# Nanobody variants against a cyanobacterial rhodanese

The target is a rhodanese from Cyanobacteriota.

Target sequence: MNLSSINVQELEVILREENPEIQLIDVREEREADIAFLPQFQLFPLSQYEQWSDKIKTVFKPELETIVICHHGIRSANMCQWLISQGFTKVKNVSGGINAYAVYIDSSIPRY

Starting nanobody, numbered sequentially along the chain: EVQLVESGGGLVQAGGSLRLSCVASGIDFEFVNMAWYRQPPGNERDWVATIGSSGTLKADSVKGRFTVSRDNAKNTLYLQMNSLEPEDTATYYCWDNLDKIWGQGTLVTVSS

Predicted complex (target, then binder):
């Protein structure tokens, strides 16, 4: 299956809408989120996979649109593929990650 | 069905402390990322802090002064606010990130 993605301009619109049927997952580590964080996202650090992986469908609904972000879009693309394997049907990766969001949408967000 | 009720706001002198509470019902509290936001008079809501299953994130403006915690047995989120400044004056809101549900807010006024 081809991996779906959205750009940061589309993400900005989604963040303003606060739609409860769109699920937002950030897979960066807590140390990265301490530097820069989009608070609309739920943080699920990949290093903590063993703590949350068997609970993912308890927290999130596989039938709802799910958008995944990381720093540059690579870790989140891998997470998207894993979510698809878990039965999620509407999974999208944020192209360029929070770094692209800082560059193109909100320059007040620190880059690292 | 999901309800968030904040309490603990009030009038406090600069340098003082307050502890806010948010009692949640209708959610699986243990795994949901919960957050505090605040809205200063005449301004937009600003993110204050987020607590996940294993860690916390705080805005730079409150680091070292505010601590977010939770008691999963009581479905209660806390915000301990120390060394309060007049700039901390705001209505404080509890937020369920997953369901996009806001509480009704509790007013904190910090006098100089």
């Amino acid at each position: 299956m081809n991996l779906s993605s959205i750009n940061v301009q589309e993400l900005e619109v989604i963040l303003r809408e606060e739609n409860p049927e769109i699920q937002l997952i950030d897979v960066r580590e807590e140390r990265e989120a301490d530097i820069a964080f989009l608070p609309q996202f739920q943080l699920f650090p990949l290093s903590q996979y063993e703590q949350w992986s068997d609970k993912i469908k308890t927290v999130f609904k596989p039938e709802l649109e799910t958008i995944v972000i990381c720093h540059h879009g690579i870790r989140s693309a891998n997470m998207c593929q894993w979510l698809i394997s878990q039965g999620f049907t509407k999974v999208k990766n944020v192209s360029g990650g929070i770094n692209a969001y800082a560059v193109y949408i909100d320059s007040s967000i620190p880059r690292y | 069905e999901v309800q968030l009720v904040e309490s603990g706001g009030g009038l406090v002198q600069a340098g003082g402390s307050l502890r806010l509470s948010c009692v949640a019902s209708g959610i699986d509290f243990e795994f949901v990322n919960m957050a505090w936001y605040r809205q200063p008079p005449g301004n937009e809501r600003d993110w204050v802090a987020t607590i996940g299953s294993s860690g916390t994130l705080k805005a730079d403006s409150v680091k070292g002064r505010f601590t977010v915690s939770r008691d999963n047995a009581k479905n209660t989120l806390y915000l301990q606010m120390n060394s309060l400044e007049p700039e901390d004056t705001a209505t404080y809101y509890c937020w369920d990130n997953l369901d996009k549900i806001w509480g009704q807010g509790t007013l904190v006024t910090v006098s100089s």

All structures and binding effects described here are computational predictions and have yet to be checked by experiment.

## Position 54 and the CDR3 loop

The first variant combines S54E and D99F, and its predicted binding is much weaker than that of the starting design. Originally, the nanobody's Ser54 in CDR2 hydrogen-bonds to target Gln48, while Asp99 in CDR3 only grazes target Pro20. The variant cannot be placed reliably on the target. A longer, charged glutamate may be a poor substitute for the small serine, but the phenylalanine could also be responsible.

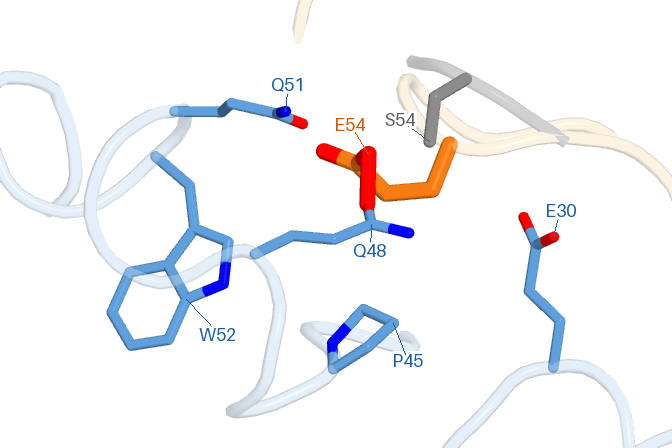
S54E is shown near target Glu30, Pro45 and Gln48, with the old side chain in gray, the new one in orange and target residues in blue. Only one of the repeated predictions is pictured each time, with dashes for its possible hydrogen bonds; the text counts only contacts that most of the models share.

S54D with L98S is predicted to be strongly deleterious. Binder Leu98 normally lies against target Val59 and Phe60, a hydrophobic contact that a small polar serine is unlikely to maintain. Aspartate again puts negative charge at the position that bonds to target Gln48. No dependable binding geometry emerges, and the two effects cannot be separated.

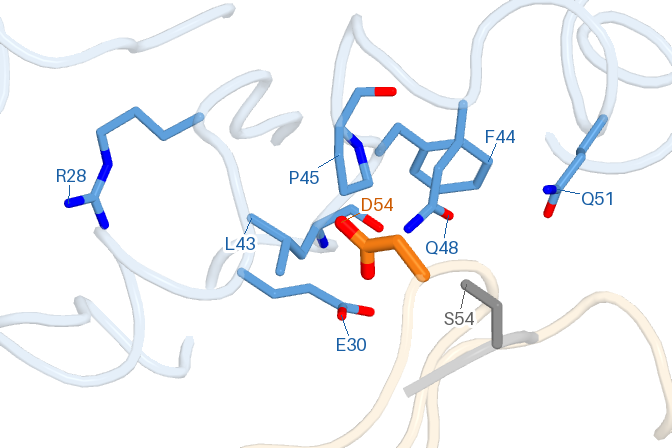
S54D is laid onto the earlier design's pose near target Glu30, Pro45 and Gln48.

## CDR1 and the target's Pro39–Gln42 loop

F31L is predicted to be neutral. Like phenylalanine, leucine at this CDR1 position rests against target Lys55 and Val59, although binder Trp95 loses its contact with target Gln40. The site appears to accept a nonpolar side chain without an aromatic ring. With no gain, the starting sequence remains the working design.

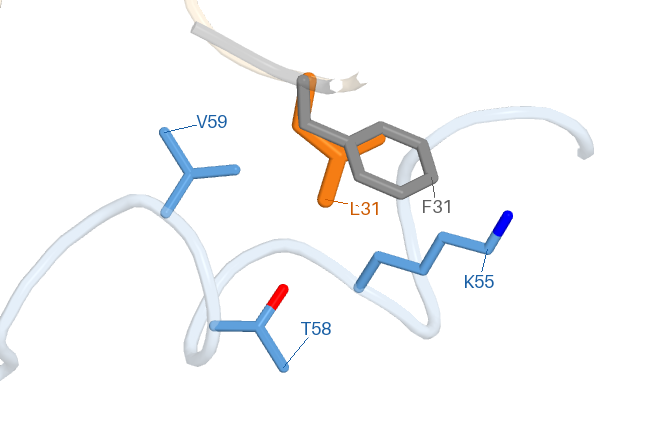
F31L is shown beside target Lys55, Thr58 and Val59.

Together, D28S and N97R are predicted to destabilize the complex severely. Binder Asp28 makes only marginal contact with target Thr58. Asn97 in CDR3 is far more involved, hydrogen-bonding to the backbone of target Pro39, Gln40 and Phe41 and touching Gln42. A long arginine may not fit so close to the main chain, but the variant's position is too uncertain to confirm this, and either change could contribute.

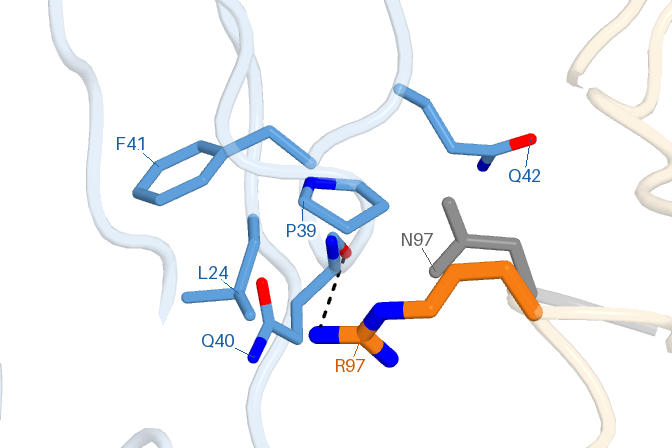
N97R is shown with target Pro39, Gln40, Phe41 and Gln42.

## The Ala33–Phe37 surface and the adjoining loop

Predicted affinity is much lower for L57M with N97D. In the working design, Leu57 of CDR2 covers target Ala33, Asp34 and Phe37, and methionine keeps its nonpolar character. Aspartate has nearly the shape of asparagine, but at position 97 it would bring a negative charge close to the target's backbone carbonyls. That repulsion is a plausible cause, though the changes are not isolated and the complex is poorly defined.

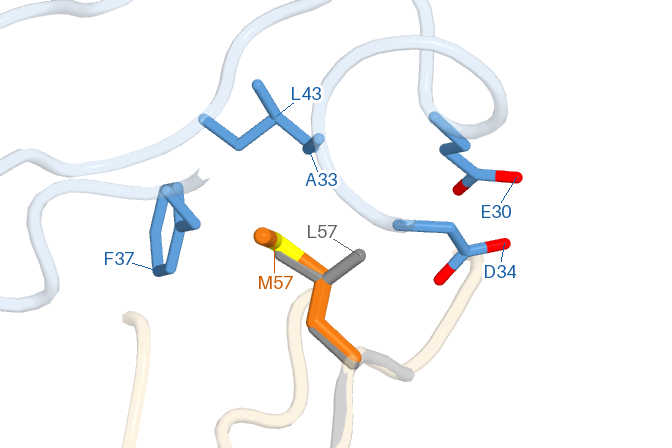
L57M is laid onto the earlier design's pose beside target Ala33, Asp34 and Phe37.

L57R alone gives weaker predicted binding. It replaces the leucine over target Ala33, Asp34 and Phe37 with a long, positively charged side chain. The nearby acidic residues could in principle pair with it, yet no reliable arrangement is found, so the contacts do not explain the loss.

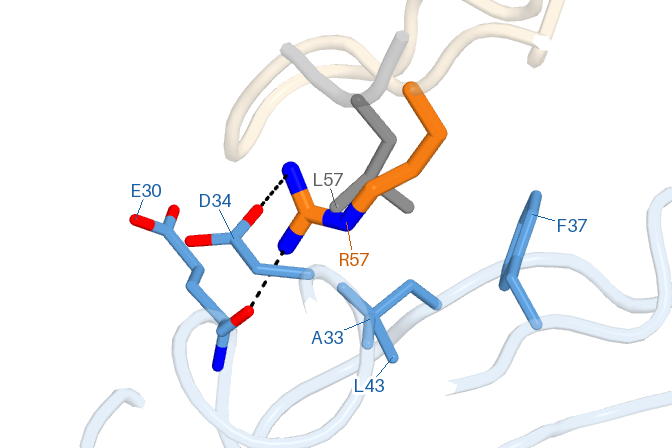
L57R is shown near target Glu30, Ala33, Asp34 and Phe37.

N33Y is predicted to be deleterious. The nanobody's Asn33 in CDR1 sits against target Gln42, bonds to it through its own backbone, and also hydrogen-bonds to the backbone of target Leu43. With tyrosine, the binding mode becomes uncertain. This suggests that the position depends on a compact amide able to approach the target's main chain.

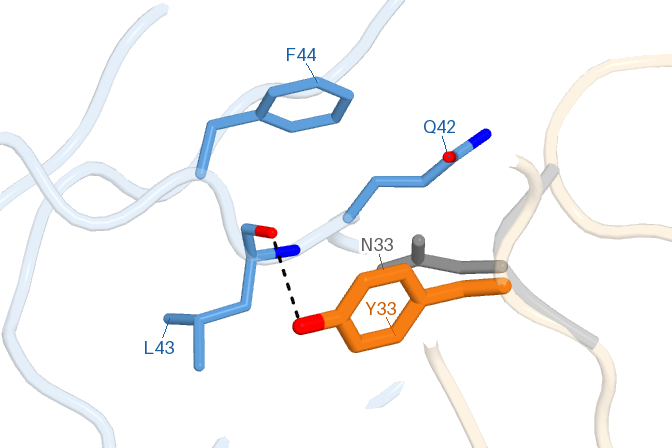
N33Y is shown with target Gln42, Leu43 and Phe44.

Combining N97D and L98R lowers predicted affinity sharply. Both CDR3 positions become charged, one where asparagine bonded to the target's Pro39–Phe41 backbone and the other where leucine met target Val59 and Phe60. Neither surface offers an obvious counter-charge, which may be why no credible complex results. The share of each change is unknown.

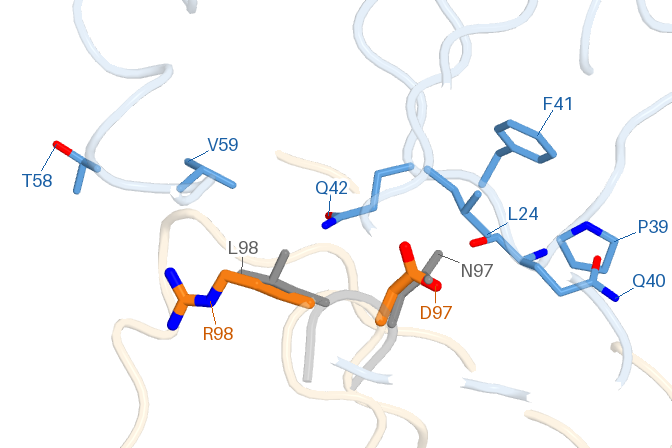
N97D and L98R are laid onto the earlier design's pose near target Pro39 to Gln42 and Val59.

G55H with L57W leaves predicted binding essentially unchanged. Binder Gly55 only brushed target Glu30, whereas histidine contacts it and forms a hydrogen bond. Trp57 lies against target Ala33, Phe37 and Leu43, and hydrogen-bonds to Asp34 and the Ala33 backbone.

Elsewhere, binder Phe31 loses contact with target Val59, and binder Asn33 and Ser54 lose their bonds to target Leu43 and Gln48, respectively. The gains and losses appear to cancel, and the working design stays the same.

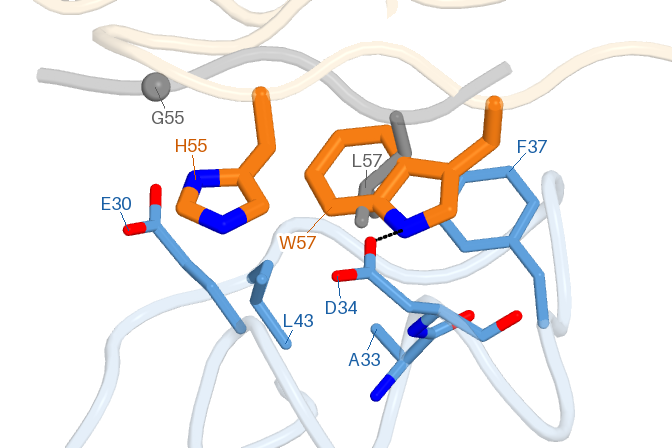
G55H and L57W are shown with target Glu30, Ala33, Asp34, Phe37 and Leu43.

L57R paired with N97P is predicted to be strongly beneficial, and this variant becomes the working design. Binder Arg57 forms salt bridges with target Glu30 and Asp34 while keeping leucine's contacts with Ala33 and Phe37. Pro97 gives up asparagine's backbone hydrogen bonds and rests against target Gln40.

Neighboring contacts shift as well. Binder Asn33 now bonds to the backbone of target Phe41 instead of Leu43, Leu98 reaches target Gln42, and Lys100 reaches target Glu18. The bond from binder Ser54 to target Gln48 is lost.

Because L57R alone is predicted to be deleterious, the proline is what makes the difference when arginine is present. Its rigid ring may shape CDR3 so that the nanobody sits in a way that suits Arg57. N97P is not tested alone, so its independent effect is unknown.

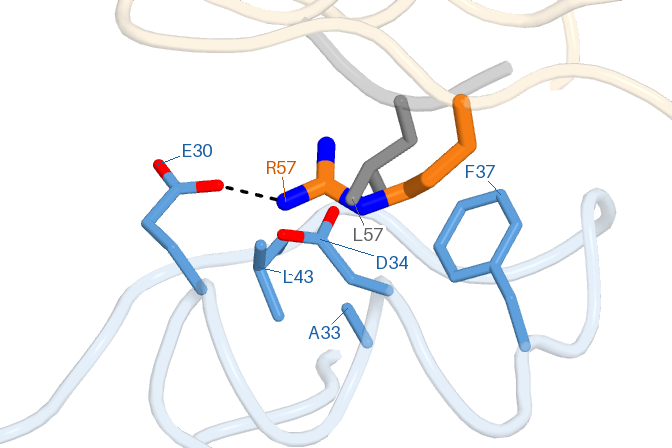
L57R is shown with target Glu30, Ala33, Asp34 and Phe37.

For N33M with L98N, predicted binding is far weaker than for the new working design. Methionine lacks the amide with which binder Asn33 bonds to the target's Phe41 backbone. Asparagine at position 98 is polar where leucine covered target Gln42, Val59 and Phe60. Either mismatch could account for the failure to find a well-defined complex.

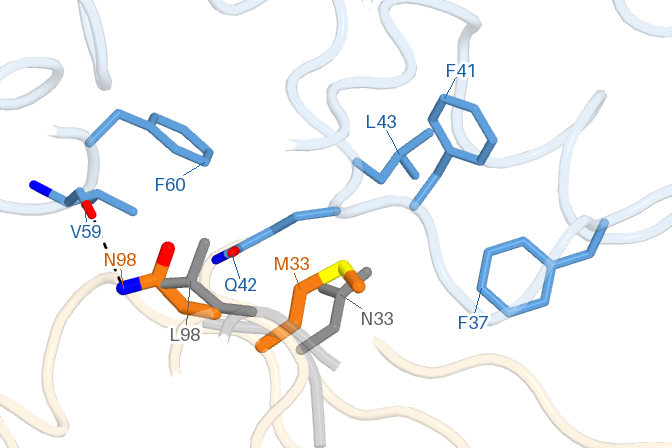
N33M and L98N are shown near target Phe41, Gln42, Val59 and Phe60.

## CDR1 and CDR2 around target Phe37 and Val59

T50L with T56A is predicted to destabilize the complex. In CDR2, Leu50 keeps threonine's contact with target Phe37 and adds one with Pro39. Ala56 has no persistent target contact, where threonine lightly touched target Asp34. These small differences do not explain the result, although removing the β-branched, polar threonines might alter the conformation of CDR2.

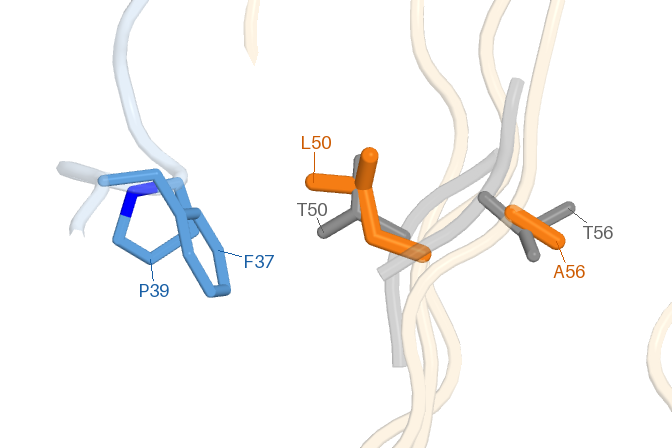
T50L and T56A are shown with target Phe37 and Pro39.

Predicted affinity is higher with F29I and F31M, and both changes are carried forward. By this stage binder Phe31 contacts only target Lys55, whereas Met31 reaches both Lys55 and Val59. A flexible nonpolar chain may follow this helical surface more closely than a ring does. Binder position 29 has no lasting target contact before or after, but it could influence the shape of CDR1, so methionine cannot take sole credit.

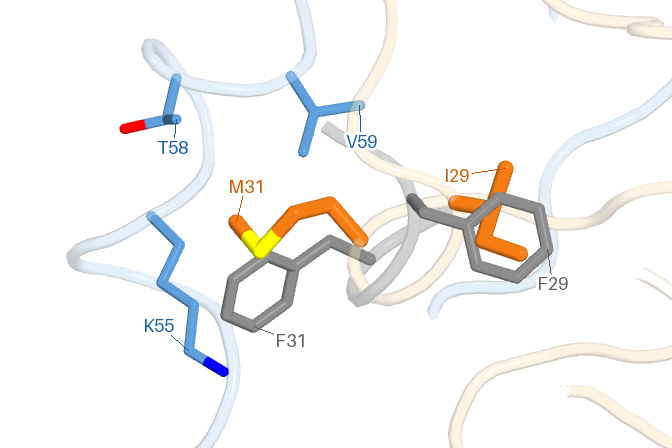
F29I and F31M are shown with target Lys55, Thr58 and Val59.

M31W with N33F is predicted to be highly deleterious. Tryptophan adds considerable bulk against target Lys55 and Val59, and phenylalanine removes the amide that bonds to the target's Phe41 backbone. The variant has no trustworthy docked position. The result agrees with the earlier loss from tyrosine at binder position 33, and it leaves the effect of tryptophan unresolved.

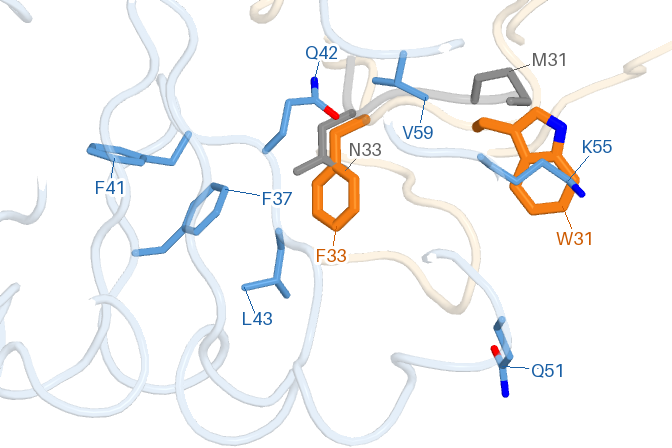
M31W and N33F are shown near target Phe41, Gln42, Lys55 and Val59.

G55I is predicted to stabilize the complex and is added to the working design. Where glycine offered only a glancing contact with target Glu30, isoleucine places a branched hydrocarbon against the ring of target Phe37. Binder Ser54 regains its hydrogen bond to target Gln48 and meets Pro45, and binder Val32 meets target Gln42.

In exchange, binder Trp47 and Thr50 lose contact with target Phe37, and Arg57 loses a bond to the target's Glu30 backbone. The predicted benefit probably reflects both the new hydrophobic contact and this wider adjustment.

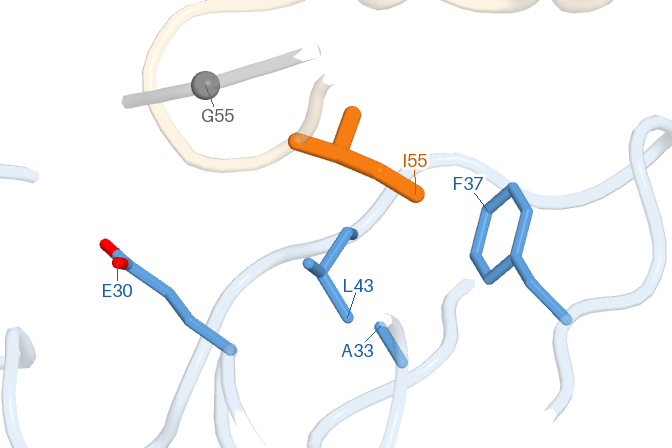
G55I is shown with target Glu30, Ala33, Phe37 and Leu43.

N33S with P97F makes predicted binding much weaker. Serine at binder position 33 may be too short to reach the target's Phe41 backbone. Phenylalanine removes proline's constraint on CDR3 and puts a large ring beside target Gln40. The complex is not modelled with any certainty, and either change could be the cause.

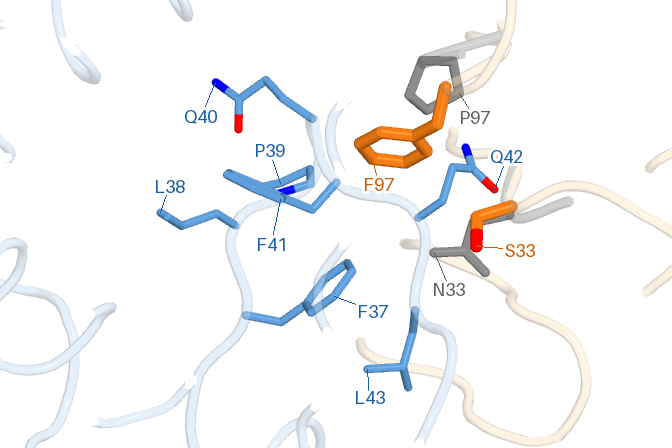
N33S and P97F are laid onto the earlier design's pose beside target Pro39 to Leu43.

## The interface as a whole

The best design carries F29I, F31M, G55I, L57R and N97P. Its interface is modelled with confidence, and its predicted binding is much stronger than that of the starting nanobody.

Final sequence: EVQLVESGGGLVQAGGSLRLSCVASGIDIEMVNMAWYRQPPGNERDWVATIGSSITRKADSVKGRFTVSRDNAKNTLYLQMNSLEPEDTATYYCWDPLDKIWGQGTLVTVSS

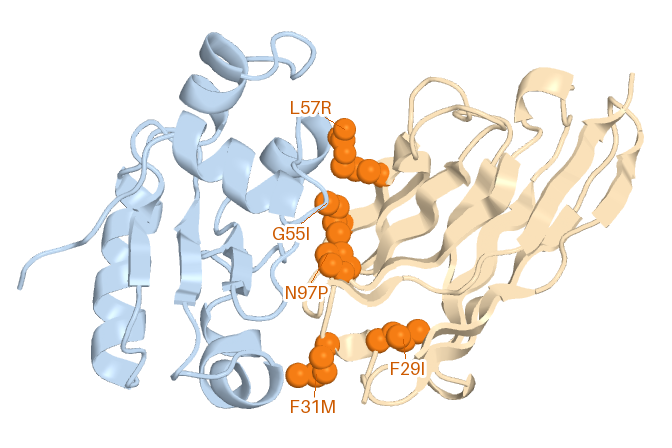
The whole final complex is shown with the target in pale blue, the binder in pale orange and the side chains that differ from the start as orange spheres.

Along the target's Gln40–Gln42 segment, the predictions favor a compact amide at binder position 33 and proline at 97. Every variant that replaces Asn33 has lower predicted affinity, as does every variant with a charged or aromatic residue at 97, although most of these include a second change.

The target's nonpolar surfaces are best matched by medium-sized hydrophobic side chains: Ile55 against target Phe37, Leu98 against target Val59 and Phe60, and Met31, introduced with Ile29, against target Lys55 and Val59. Arg57 is favored in combination with Pro97 but not alone. In the final model it contacts target Phe37 and bonds to the backbone of Ala33 and Asp34, so its earlier salt bridges may not be essential.

Around these positions, the favored design keeps a small, neutral Ser54 for target Gln48, Trp47 and Trp95 against target Pro39 and Gln40, and Lys100 and Trp102 near target Glu18. On the evidence of paired changes, the predictions argue against acidic residues at binder position 54, polar or charged residues at 98, and replacing Thr50 and Thr56 together with leucine and alanine.